# Reading a nanobody interface on a sporulation protein

The surface covered by this nanobody was mostly a stretch of strands, rich in tyrosine, with a tryptophan, isoleucines and a few charged side chains. It belonged to the target, a sporulation protein from Eubacteriales.

Target sequence: MKDKLIDHVSDAAEMPKDVALKAPILTLTGRTELTIENYRGIQEYSELLIRVQTGSGEVRIKGKNLWIEYYTNLEMLIRGRIIAVEFKN

Starting nanobody: QLQLVETGGGLVKPGGSLRLSCVVSGFGLIFPRLAWVRQAPGKELEWVSSIDSLGGRTYYEDSVKGRFTISTDNAKNTLYLQMSSLKPEDTAVYYCARLRGPYLTGLEGVSHWGQGTQVTVSS

Backbone model:
């Protein structure tokens, strides 16, 4: 269909090589906090849905009042009311 | 420890311009959701403008819309407020603020702010 992307990882050529090869690591704390390590980019960002590209495919975070509280080149922290985390190819 | 340090305030005549800057120090973290708030002498805090830099979204209080521009430079972890067509009513201490929670307008999401920078608009 469509590529994506916005922001700091829309230029995948600048992403560190080791991040691009590593599996994503997701750490869910309760239902309100999700850390994603080794992500490649953000395809969509809204209060209901955040779509994150990873080396293992797309991760979709579904919920309510979602926001990205902070990020680095290697990790991001998502907060809100997390209802589902889905993996897509 | 999160620190927000505002600079760029000063004395300017009505109709003039200033650019405020805020350096956000937080262990290499980039905070996409930031705001400017202000407090005029003897008045309550007032929300001025907010940005969610990842979503490309900006918001302005009605009285500053069209005159102020909020922006970020995430490589420098710096928030800006470009103020133009300044009026005496804009005289205030301006604070850079971090937003937490779902709200991007108003004061409800403001969780951390700095010591502020004085802007004085006077003839």

Each variant made one substitution in the parent, meaning the best design up to that point. All structures and effects described here came from computation, and none was measured in an experiment.

## The loops along target W67 to Y71

P32->W put a tryptophan in the binder's first loop, CDR1, where proline had rested against target I68 and Y71. The substitution was predicted to destabilize the complex severely. No reliable binding arrangement emerged, perhaps because the large ring did not fit.

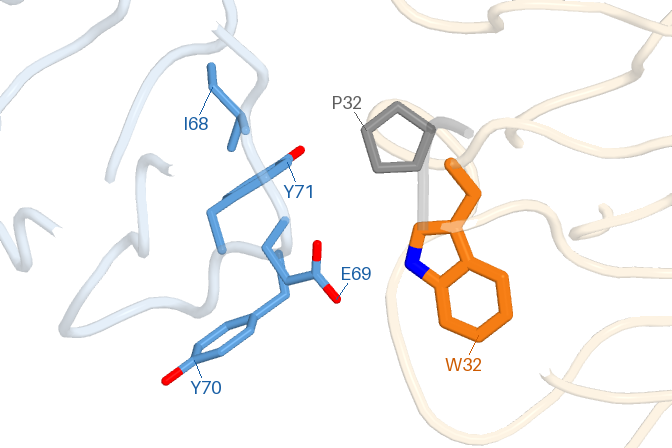
P32->W near target I68, E69, Y70 and Y71, with the old side chain in gray, the new one in orange and target residues in blue. The close-ups each come from a single predicted structure, whose polar contacts are dashed; the text goes by what most predictions agree on, which may be fewer bonds.

Next door, R33->I replaced an arginine that lay against target W67. With isoleucine in place, predicted binding was weaker than for the parent. The variant could not be placed with confidence, but a short, branched side chain may be unable to stretch along a tryptophan ring as arginine can.

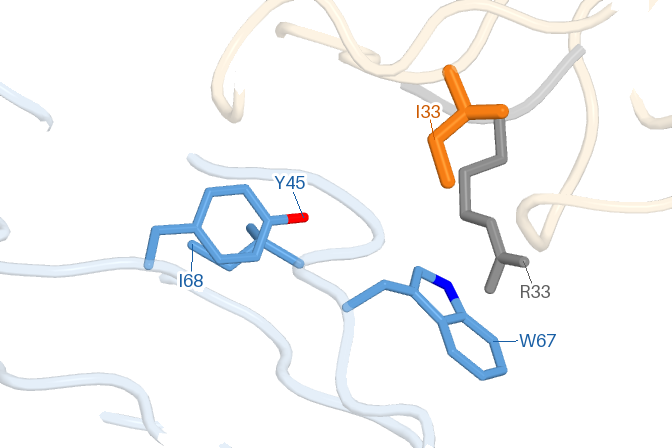
R33->I with target Y45, W67 and I68.

In CDR3, G101->A added a methyl group to a glycine that only grazed target W67. It was flagged for a large predicted loss of affinity, and no dependable pose was found. The loop may need a backbone shape, or a close approach, that only glycine allows.

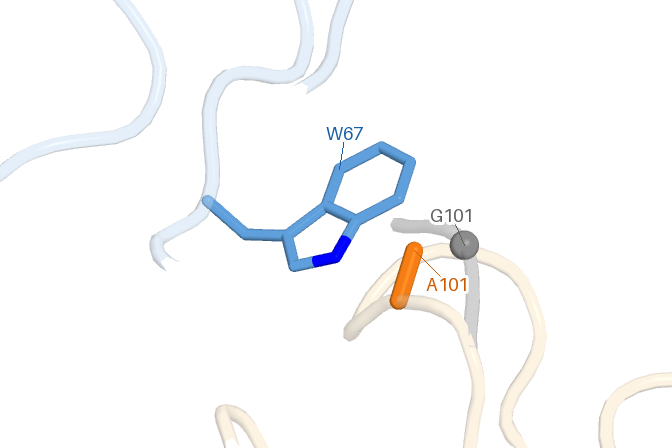
G101->A beside target W67, with the variant overlaid on the parent's pose.

R100->S shortened a CDR3 residue that formed a salt bridge with target E69 and sat close to target R79. Relative to the parent, it made the modelled interaction much stronger, and it was carried forward. Serine still engaged E69, now by a hydrogen bond. Relief from the repulsion between the two arginines probably outweighed the lost salt bridge.

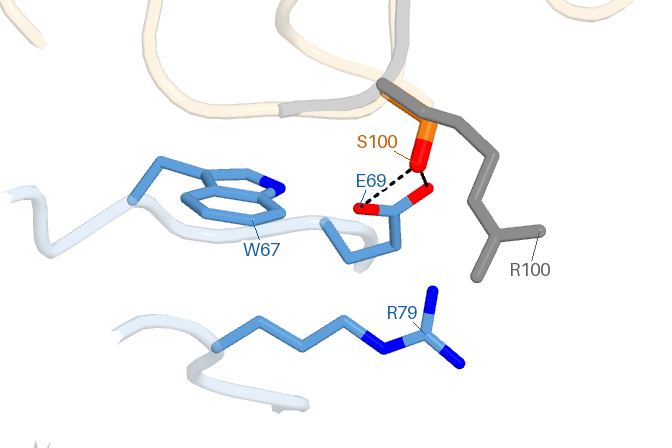
R100->S with target W67, E69 and R79.

## Around target Y45 and the E69–R79 pair

In CDR2, G55->D gave a side chain to a position in faint contact with target M1 and Y45. It was predicted to stabilize the complex and joined S100 in the parent. The aspartate settled against Y45, which may explain the gain, although binder P32 lost its contact with target I68.

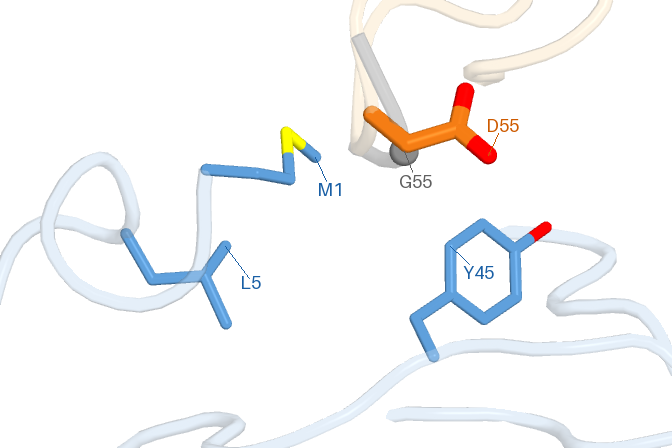
G55->D with target M1, L5 and Y45.

S100->D replaced the binder's serine, which in this parent hydrogen-bonded to both target E69 and R79. With aspartate there, computed binding was far weaker. The hydrogen bonds gave way to a negative charge near E69. That repulsion likely outweighed gains elsewhere: a salt bridge from binder R57 to target E47, and renewed contact between binder P32 and target I68.

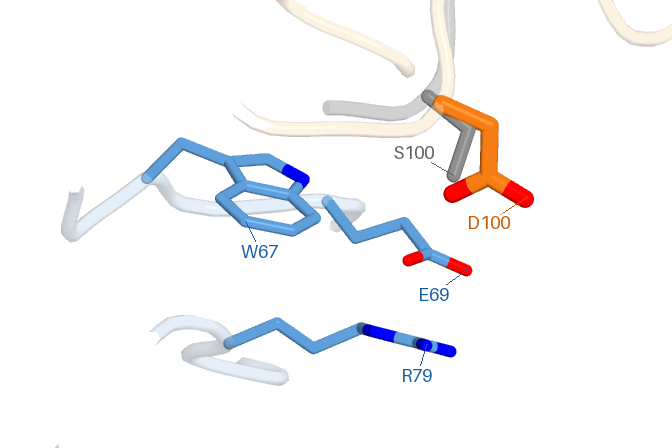
S100->D with target W67, E69 and R79.

## CDR1 and CDR2 on the target's tyrosines

L29->F exchanged a CDR1 leucine, in contact with target Y70 and T72, for an aromatic residue. The prediction pointed to little change in affinity, so leucine stayed. Phenylalanine touched the same residues, suggesting that the ring had nothing more to offer here.

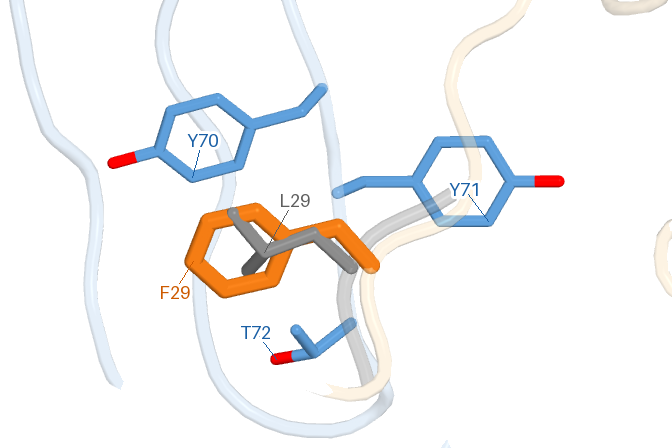
L29->F with target Y70, Y71 and T72.

P32->R introduced a long, charged side chain where the binder's proline leaned on target Y71. Compared with the parent, the predicted interaction was much weaker. As with tryptophan, no trustworthy pose resulted, consistent with a site that needs something compact.

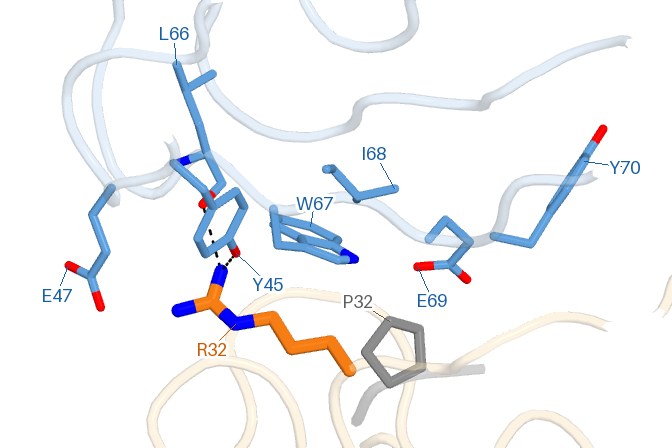
P32->R with target Y45, E47 and the stretch from L66 to Y70.

L54->I changed the shape of a CDR2 side chain nestled among target Y45, I68 and Y71. It stabilized the modelled complex and was kept alongside D55 and S100. Isoleucine retained those contacts and reached target I42, while its backbone hydrogen-bonded to target H8. The two residues are isomers, so the benefit probably came from fit, with the branch sitting closer to the backbone.

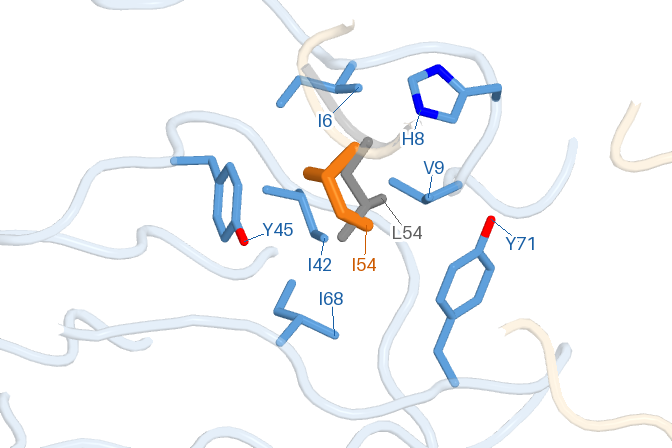
L54->I among target residues including H8, I42, Y45, I68 and Y71.

P32->I replaced the CDR1 proline, which by now touched both target I68 and Y71 again. With this substitution, binding was expected to be far weaker than for the parent. Isoleucine met the same residues, so the contacts did not explain the drop. Since tryptophan and arginine also fared badly, proline's small, rigid ring may have been holding the loop in shape.

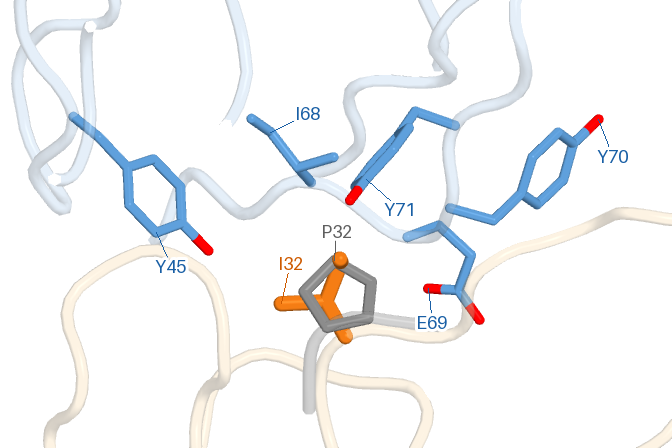
P32->I with target Y45 and I68 to Y71.

D52->Y enlarged a CDR2 residue that both pressed against target Y45 and hydrogen-bonded to it. The prediction signalled a steep loss of affinity. Tyrosine still touched Y45, but its hydrogen bond went to the backbone of target I68. Binder I54 also lost contact with target I42, and binder framework residue N74 lost its hydrogen bond to target Y71, suggesting that the extra bulk disturbed the wider fit.

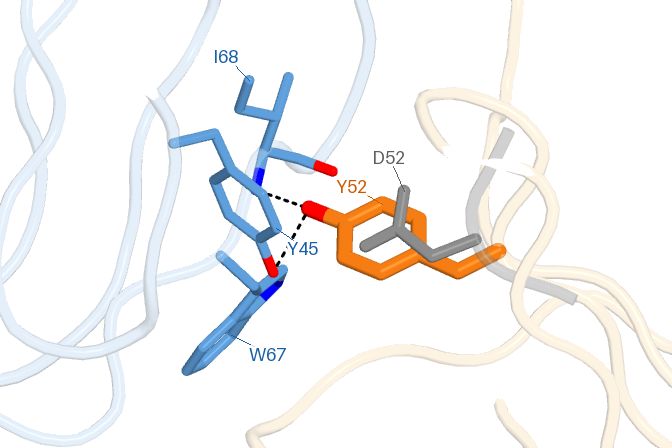
D52->Y with target Y45, W67 and I68.

## CDR3 and CDR1 across target N65 to T72

G101->I placed a branched hydrophobic side chain where the binder's glycine lightly brushed target W67 and E69. Relative to the parent, it made the computed interaction far weaker. The pose was uncertain, as it had been with alanine, again hinting at tight space or an unusual backbone turn.

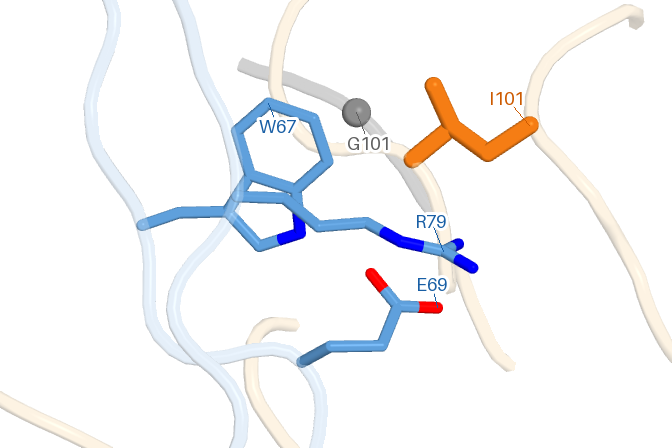
G101->I overlaid on the parent's pose, with target W67, E69 and R79.

P102->Y replaced the neighbouring CDR3 proline, which sat on target N65 and W67. It was predicted to destabilize the complex. Tyrosine kept both contacts and added packing and a hydrogen bond with target E47, but binder I54 slipped away from target I42. The new interactions may not have repaid that loss or the loss of proline's stiffness.

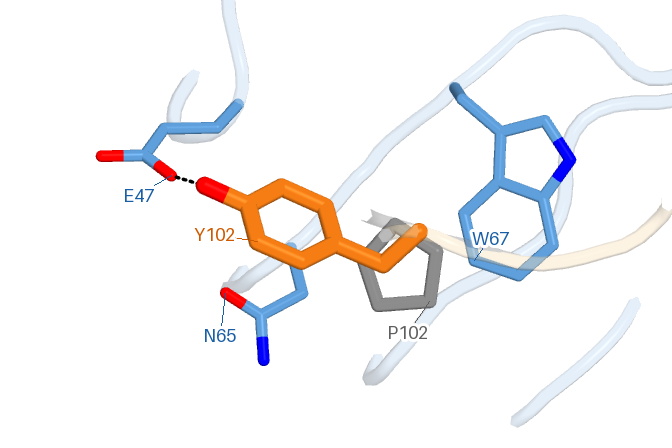
P102->Y with target E47, N65 and W67.

L29->E put a negative charge in place of the CDR1 leucine, which in this parent touched target Y70. With glutamate in place, predicted binding was about the same, and the parent was retained. The new side chain contacted target Y70 and T72. Together with the phenylalanine result, this suggested a tolerant position.

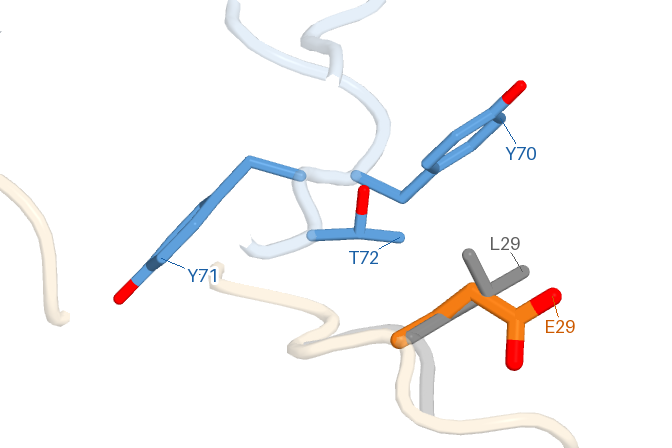
L29->E with target Y70, Y71 and T72.

G101->V put valine at the CDR3 position where glycine skimmed target W67 and E69. It was flagged for a major drop in predicted affinity and gave no convincing pose. Alanine, valine and isoleucine all fared alike, so the trouble probably lay in having a side chain at all.

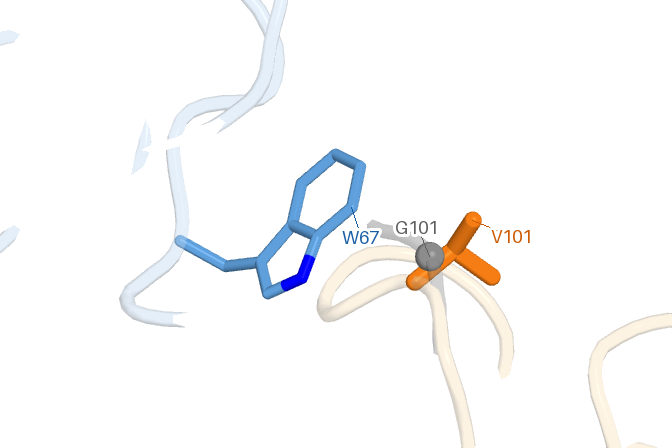
G101->V beside target W67, superimposed on the parent's pose.

R33->F swapped the CDR1 arginine resting on target W67 for an aromatic ring. Against the parent, the modelled interaction became much weaker. The binder shifted, with phenylalanine lying on target Y45 instead. Binder I54 lost target I42, and binder N74 lost its hydrogen bond to target Y71. As with isoleucine, hydrophobicity seemed a poor substitute for arginine's reach and positive charge, which can favor a tryptophan ring.

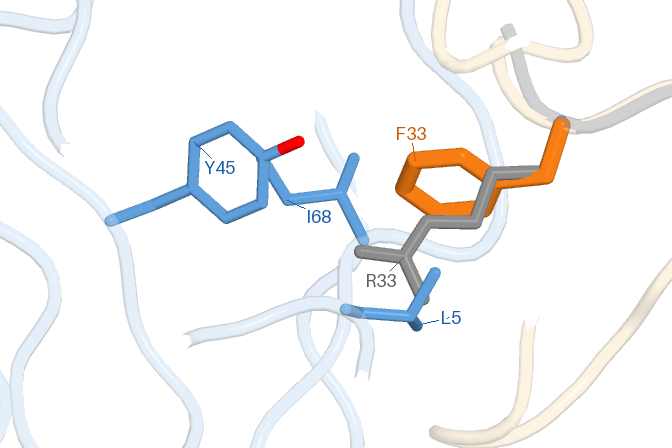
R33->F with target L5, Y45 and I68, with the parent overlaid on the new pose.

## The whole interface

The best design combined L54->I, G55->D and R100->S. It was predicted to bind far better than the starting nanobody, and its interface was modelled with confidence.

Final nanobody: QLQLVETGGGLVKPGGSLRLSCVVSGFGLIFPRLAWVRQAPGKELEWVSSIDSIDGRTYYEDSVKGRFTISTDNAKNTLYLQMSSLKPEDTAVYYCARLSGPYLTGLEGVSHWGQGTQVTVSS

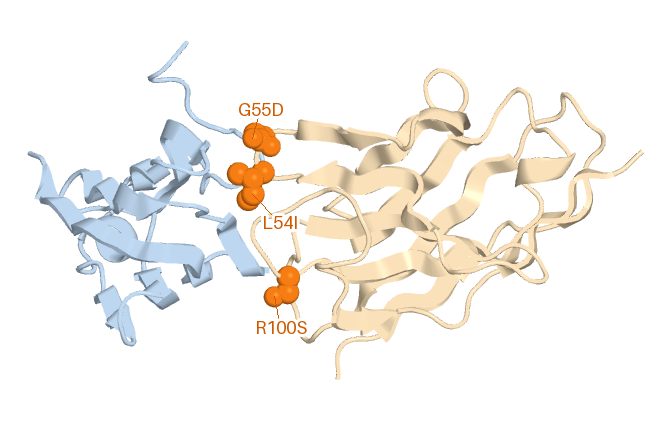
The final complex, with the target in pale blue, the binder in pale orange and side chains that differ from the start as orange spheres.

In CDR1, the predictions favored a compact, rigid proline at 32 against target I68 and Y71, and arginine at 33 against target W67. Position 29 accepted aliphatic, aromatic and acidic side chains. Binder I30 made a backbone-to-backbone hydrogen bond with target Y71, binder F31 rested on target Y70, and framework N74 hydrogen-bonded to target Y71, though none of these was varied.

In CDR2, they favored a cluster around target Y45: aspartate at 52 to hydrogen-bond with it, aspartate at 55 to lie against it, and isoleucine at 54 to fit the patch it formed with target I42, I68 and Y71.

In CDR3, where the unvaried R98 held a salt bridge to target E69, they favored a small, neutral hydrogen-bonding residue at 100, followed by glycine at 101 and proline at 102. On these predictions, the things to avoid were a charge of either sign at 100, any added side chain at 101, a bulky ring at 52, hydrophobic replacements for R33, and larger residues in place of P32 or P102.